Side-chain changes in a minibinder against a Eubacterium carrier domain

A phenylalanine near the start of a target helix was the landmark of this site, with aspartates close by and methionines farther along. The target was a carrier domain-containing protein from Eubacterium sp., and the binder was a helical miniprotein of 72 residues.

Target sequence: MDKIYDILRRIKDMEYSEETKLFSSGIMDSFDMVMLVNLLMDEYKIKVSPAHINLENFDTPKKINDYLSRRSPLPLNQV

Starting binder: SERERIEREIAEIENFLRQHGVSEEAIAALVKHIKEKVEERGLTASDLKQVLQAFQKLPDEVPEVIAILLSN

Modelled complex:
């Protein structure tokens, strides 16, 4: 979760909770969504299909974390 | 200047889209939308560079990324 909050703050510097509505609230727009996906692809070394770029996967930090867990089911090495 | 850097990033986006077979009509629509967002929310050249990077990471799905950007 900490990496996700760091990326979100880089896009829009504010306080987030795991339930903050990012896009449905109007806090972030479609440009923020594309920028978020770009930064996530860099940080997590994954490819995000445009078909997955939707509110079900991306509207809260918790949903983003759950989406990334489905793409990376093994624990990340923290060394 | 920041305005000049923004115009440079827009040109880079146009060139990338043109090289990937996007019609001039679709390019013009996206550029118009980008310019509106620059005025409305103050997008920076760095923001536009991140958009270009997303296109570069998804080169086979450029029309889908355009559709997302135009969605609001």
């Amino acid at each position: 979760m900490d990496k996700i909050y760091d990326i979100l703050r880089r896009i829009k510097d504010m306080e987030y909770s795991e339930e903050t509505k990012l896009f449905s609230s109007g806090i972030m727009d479609s440009f923020d969504m594309v920028m978020l996906v770009n930064l996530l692809m860099d940080e997590y070394k994954i490819k995000v299909s445009p078909a997955h770029i939707n509110l079900e996967n991306f509207d809260t930090p918790k949903k983003i974390n759950d989406y990334l867990s489905r793409r990376s089911p093994l624990p990340l090495n923290q060394v | 200047s920041e305005r000049e850097r923004i115009e440079r990033e827009i040109a880079e986006i146009e060139n990338f889209l043109r090289q990937h077979g996007v019609s001039e009509e679709a390019i013009a629509a996206l550029v118009k939308h980008i310019k509106e967002k620059v005025e409305e929310r103050g997008l920076t050249a760095s923001d536009l560079k991140q958009v270009l990077q997303a296109f570069q990471k998804l080169p086979d799905e450029v029309p889908e990324v355009i559709a997302i950007l135009l969605s609001n």

All structures and binding effects described here were computed, not measured. Each mutant was built from and compared with the reference, the best design up to that point. Changes were always in the binder, and target residues are marked as such.

1. Lys57 to Leu replaced a helix 3 residue that hydrogen-bonded to target Asn38, lay against target Met41 and formed a salt bridge with target Asp42. The mutant ended up a weaker predicted binder. Leucine kept only the methionine contact, so the lost polar bonds were the likely cost.

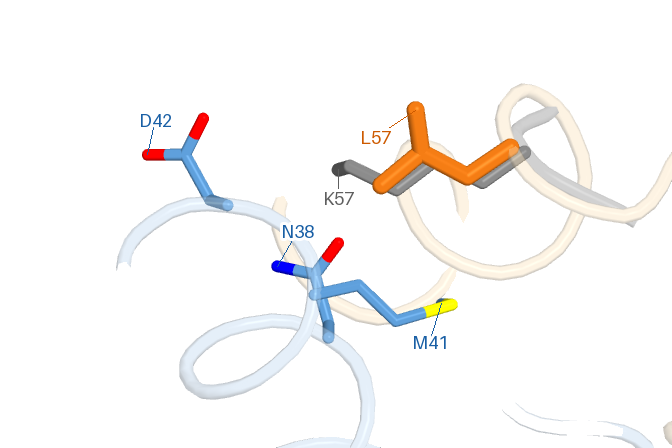
Lys57 to Leu, with the old side chain gray, the new one orange, and target Asn38, Met41 and Asp42 blue. Here and below, any dashes link polar atoms that lie close in one sampled model; some don't hold up in repeat predictions, and the text doesn't count them.

2. Gln50 to Leu changed a helix 3 residue resting on target Met35. The modelled interface was more stable, and this mutant became the reference. Leucine reached both Met35 and Leu39 of the target, and probably suited that greasy patch better than a polar amide.

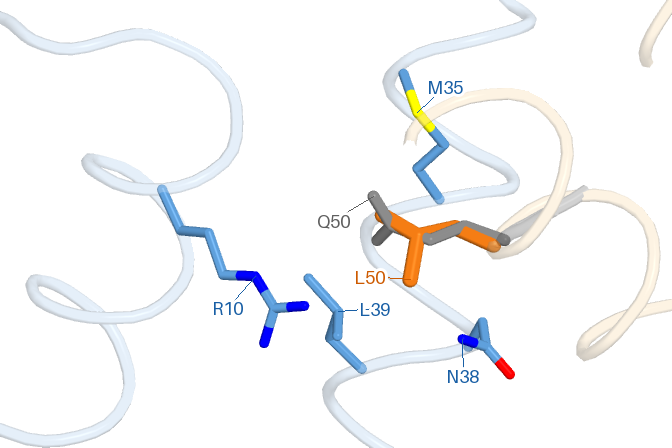
Gln50 to Leu beside target Met35, Asn38 and Leu39.

3. Glu61 to Leu altered a loop residue touching target Pro50. The binder's predicted hold loosened. Leucine still met the proline, but the backbone of binder Ala54 lost its hydrogen bond to target Asn38, a possible indirect cause.

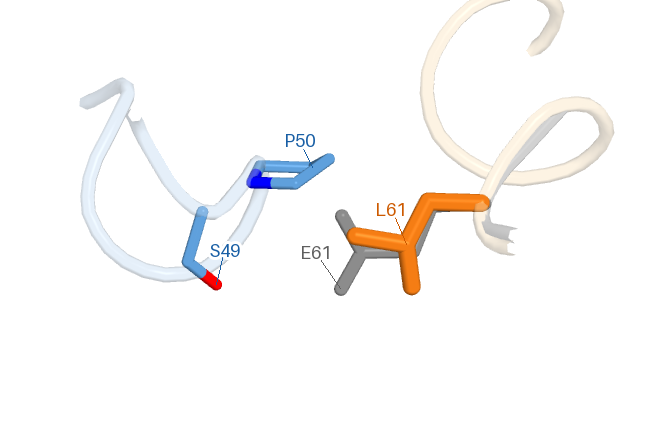
Glu61 to Leu beside target Ser49 and Pro50.

4. Leu50 to Arg came with Leu58 to Ile. Leu50 had covered target Met35 and Leu39, and loop residue Leu58 had met target Met41, Lys47 and Pro50. The pair gave a far weaker predicted binder. Arg50 retained only target Met35, and Ile58 only target Pro50. Thinner nonpolar packing probably hurt, though neither change could be singled out.

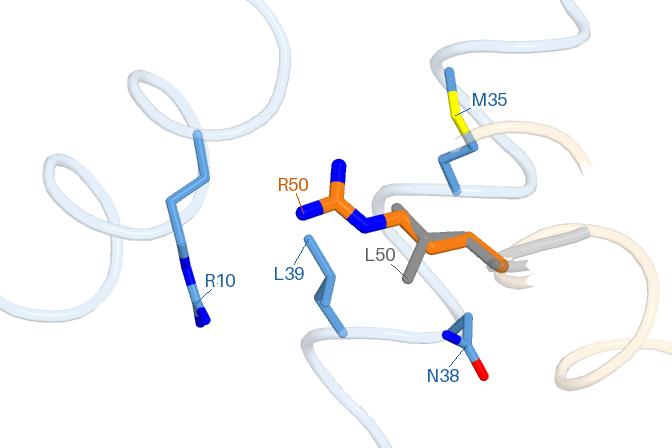
Leu50 to Arg near target Arg10, Met35 and Leu39.

5. Ala54 to Gln and Lys57 to Arg changed two helix 3 residues bonded to target Asn38, the alanine through its backbone. The lysine also contacted target Met41 and Asp42. The computed interface was far less stable. Both new residues bonded to the backbone of target Asn38 and the salt bridge survived, but other binder residues lost contact with target Val34 and Met41. The added bulk may have wedged the surfaces apart.

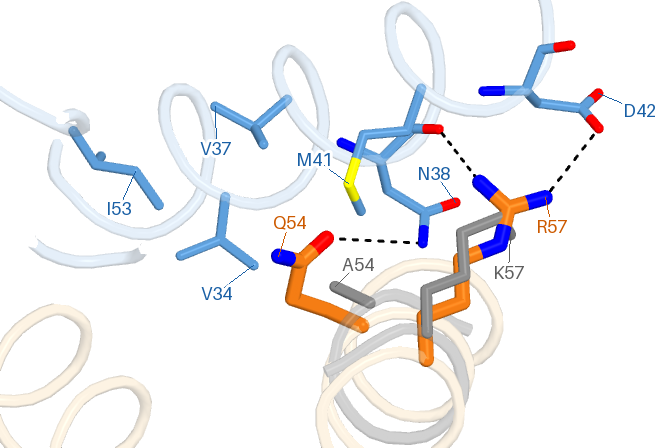
Ala54 to Gln and Lys57 to Arg facing target Val34, Asn38, Met41 and Asp42.

6. Leu43 to Met and Leu58 to Met replaced loop residues, the first against target Phe31 and the second against target Met41, Lys47 and Pro50. The predicted hold was about unchanged, and the reference stayed. Met43 kept the ring contact, while Met58 lay on target Pro50 and Ile53. Flexible nonpolar side chains seemed adequate substitutes.

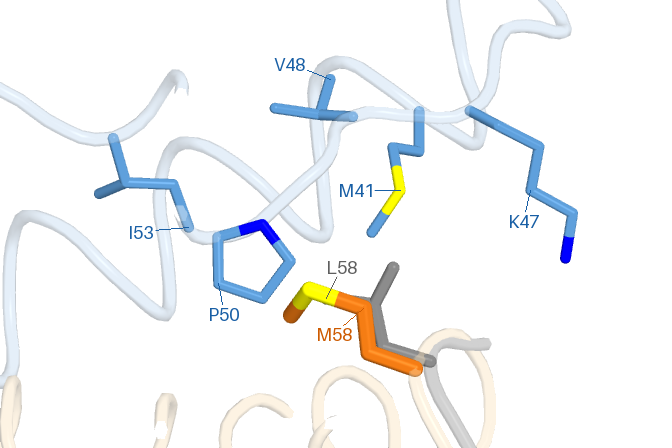
Leu58 to Met among target Met41, Lys47, Pro50 and Ile53.

7. Pro63 to Asn accompanied Asn72 to Ser. Pro63, in helix 4, had no lasting target contact, and in the reference the terminal Asn72 only grazed target Asp29 and Ser30. The result was a stronger predicted binder, and both changes were carried forward. Ser72 hydrogen-bonded to the backbone and side chain of target Ser30, a plausible source of the gain. Asn63 made no lasting contact, but a contribution from it could not be excluded.

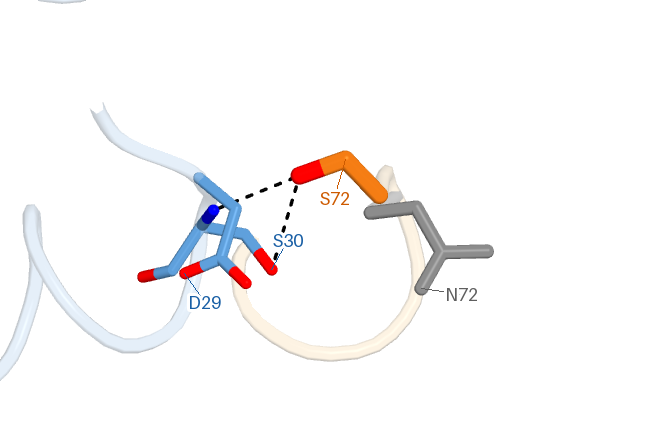
Asn72 to Ser beside target Asp29 and Ser30.

8. Gln53 to Ser shortened a helix 3 residue that hydrogen-bonded to target Asn38. The modelled interface was about as stable as before, and the change was not kept. Serine bonded to the same partner, suggesting that a small polar group sufficed.

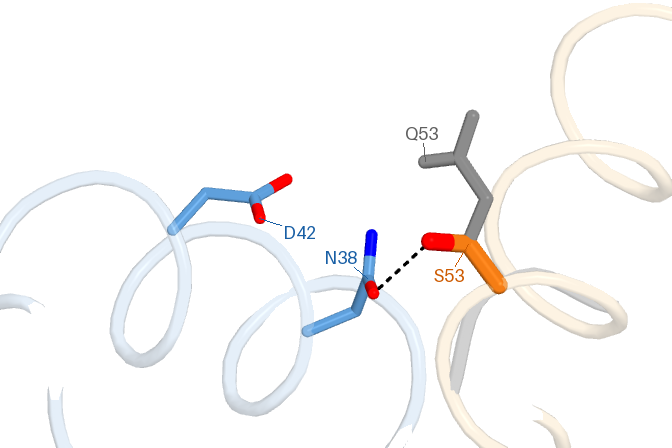
Gln53 to Ser near target Asn38 and Asp42.

9. Glu61 to Arg reversed the charge of the loop residue on target Pro50. The predicted grip hardly moved, and glutamate stayed. Arginine touched the same proline. Given the leucine result, this position may have preferred a polar side chain of either charge.

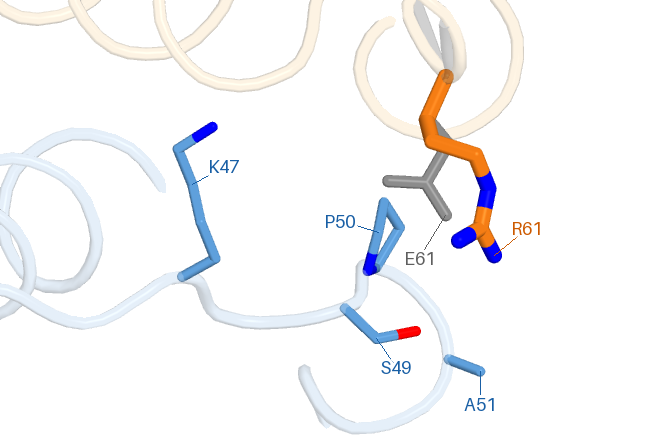
Glu61 to Arg near target Lys47 and Pro50.

10. Asp60 to Asn neutralized a loop residue with no regular partner on the target. The mutant was expected to bind much like the reference and was set aside. Asparagine found no partner either, which probably explained the indifference.

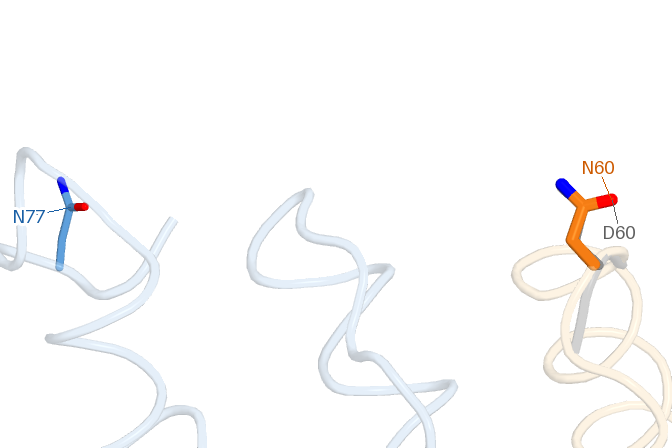
Asp60 to Asn with target Asn77.

11. Gln56 to Leu changed a helix 3 residue lacking persistent target contact. Computed interface stability stayed about level, and the reference remained. Leucine did not engage the target either, so it presumably buried little. A salt bridge appeared between binder Glu61 and target Lys47 without evident benefit.

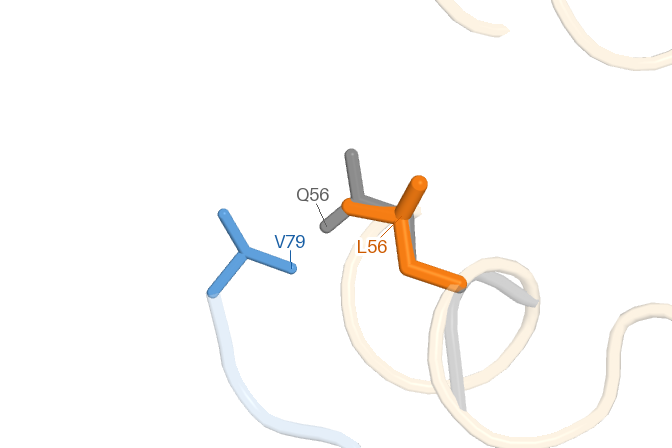
Gln56 to Leu with target Val79.

12. Ser72 to Gly removed the side chain of the residue bonded to target Ser30. The predicted hold loosened. Glycine merely brushed target Asp29 and Ser30, and a bridge from binder Glu61 to target Lys47 did not compensate. This single change supported a role for the serine's hydrogen bonds.

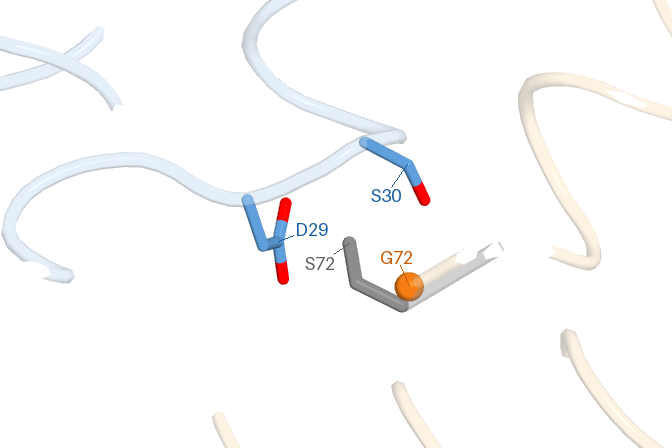
Ser72 to Gly beside target Asp29 and Ser30.

13. Arg41 to Leu was paired with Ser72 to Phe. Arg41, in helix 2, had formed salt bridges with target Asp29 and Asp32, and Ser72 had bonded to target Ser30. The binder came out far weaker in prediction. Leu41 scarcely reached target Asp29, while Phe72 spread over target Phe23, Asp29, Ser30 and Met33 and bonded to that serine through its own backbone. The new packing apparently could not repay the lost salt bridges and hydroxyl.

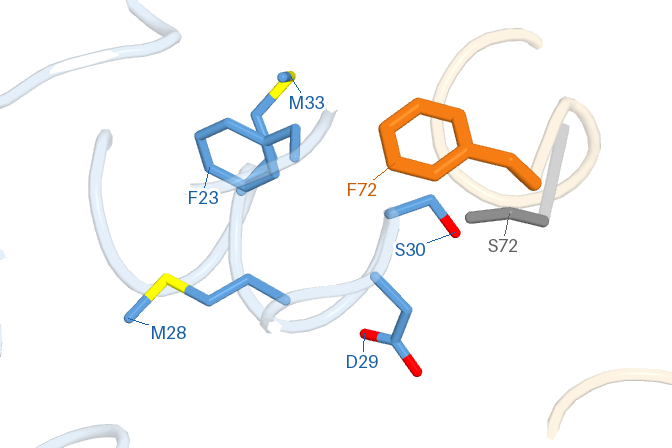
Ser72 to Phe among target Phe23, Asp29, Ser30 and Met33.

14. Leu43 to Ser and Gln53 to Ile replaced, respectively, a neighbor of target Phe31 and a hydrogen-bond partner of target Asn38. The modelled interface was much less stable. Ser43 left the ring, and Ile53 touched the asparagine without bonding. Binder Ala54 lost its bond there too, although other polar contacts formed. Each change plausibly mismatched its surroundings, but their shares were unresolved.

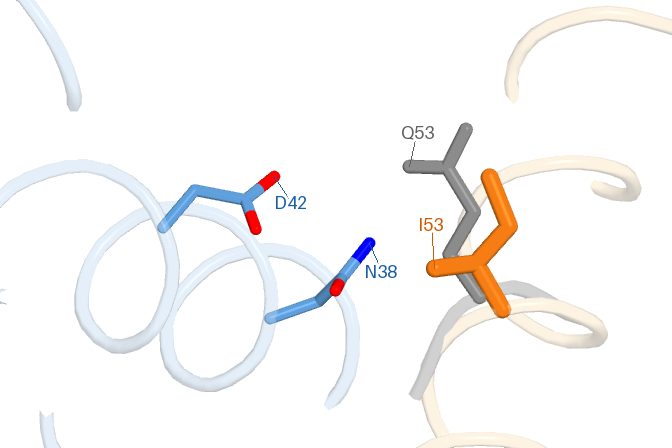
Gln53 to Ile near target Asn38 and Asp42.

15. Leu43 to Glu came with Ile68 to Lys. Leu43 had leaned on target Phe31, and Ile68, in helix 4, on target Pro50 and Ile53. The predicted hold loosened greatly. The mutant could not be placed reliably on the target, so contacts offered no explanation. Putting charges against nonpolar surfaces was a likely penalty.

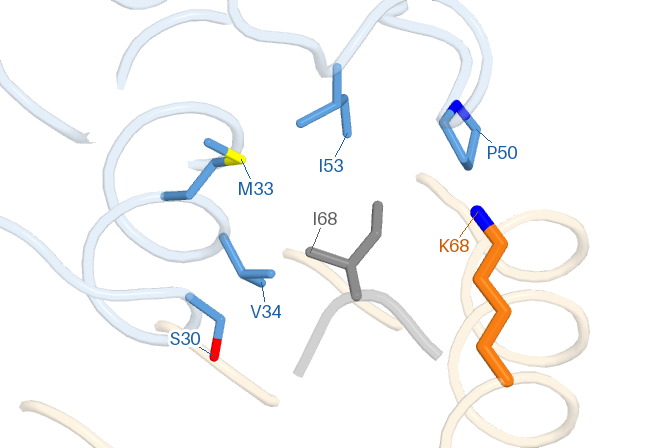
Ile68 to Lys, overlaid on the earlier design's pose, near target Val34, Pro50 and Ile53.

16. Lys37 to Phe was combined with Gln53 to Ser. Lys37, in helix 2, had formed a salt bridge with target Asp29 and lain along target Phe31, while Gln53 had bonded to target Asn38. The mutant ended up a weaker predicted binder. Phe37 touched both of the lysine's partners but offered no charge, and Ser53 kept the hydrogen bond. Since Ser53 alone had been neutral, the missing salt bridge was the likely cause.

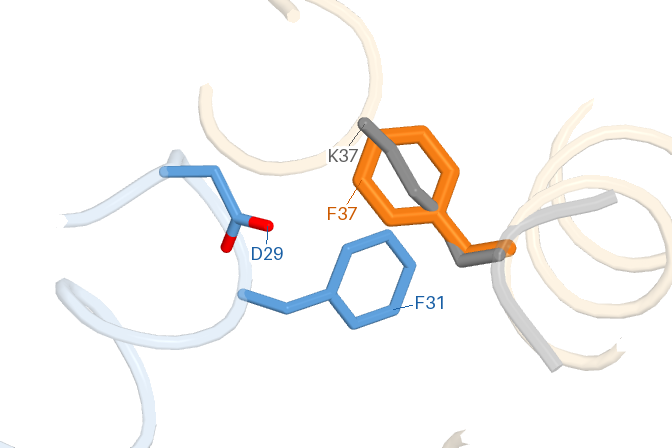
Lys37 to Phe beside target Asp29 and Phe31.

17. Leu50 to Ser came with Leu69 to Phe. Leu50 had covered target Met35 and Leu39. Leu69, in helix 4, had contacted target Phe31 and Val34, its backbone bonding to target Ser30. The computed interface was far less stable. Ser50 traded its nonpolar contacts for bonds to target Asn38. Phe69 kept the leucine's partners, but binder Ser72 lost its bond to the backbone of target Ser30. The uncovered patch, crowding by the ring, or both may have been responsible.

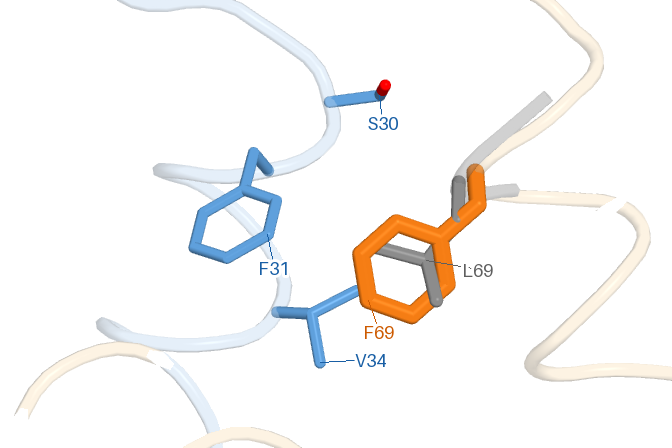
Leu69 to Phe beside target Ser30, Phe31 and Val34.

The best design was mutant 7, which carried Gln50 to Leu, Pro63 to Asn and Asn72 to Ser and was predicted to bind far better than the start.

Final binder: SERERIEREIAEIENFLRQHGVSEEAIAALVKHIKEKVEERGLTASDLKLVLQAFQKLPDEVNEVIAILLSS

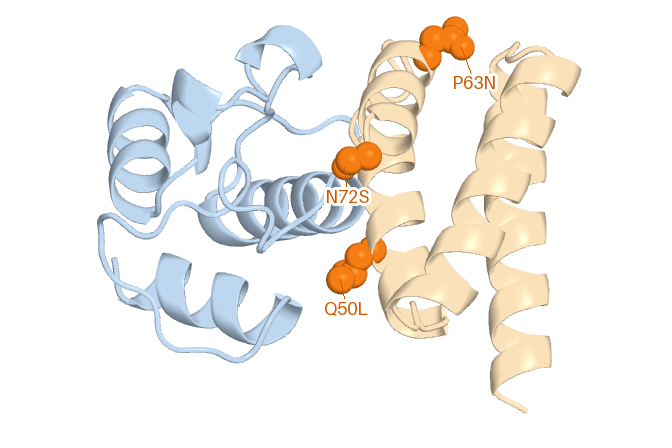
The final complex, with the target pale blue, the binder pale orange and side chains that differ from the start as orange spheres.

Against this target, the predictions favored nonpolar packing bordered by specific polar bonds. Binder Leu43 and Leu69, along with the untested His33 and Ile34, surrounded target Phe31. Binder Leu50 covered target Met35 and Leu39, and binder Leu58 and Ile68 met target Pro50. The favored polar partners were positive side chains at binder positions 37 and 41 for target Asp29 and Asp32, lysine at 57 for target Asn38 and Asp42, glutamine or serine at 53 for target Asn38, and serine at 72 for target Ser30. Binder positions 56 and 60 tolerated the changes tried, and 61 accepted either charge but fared worse with leucine. The predictions argued against trading salt bridges for hydrophobic groups and, from paired changes only, against polar or charged residues at 43, 50 and 68 or extra bulk at 54 and 57.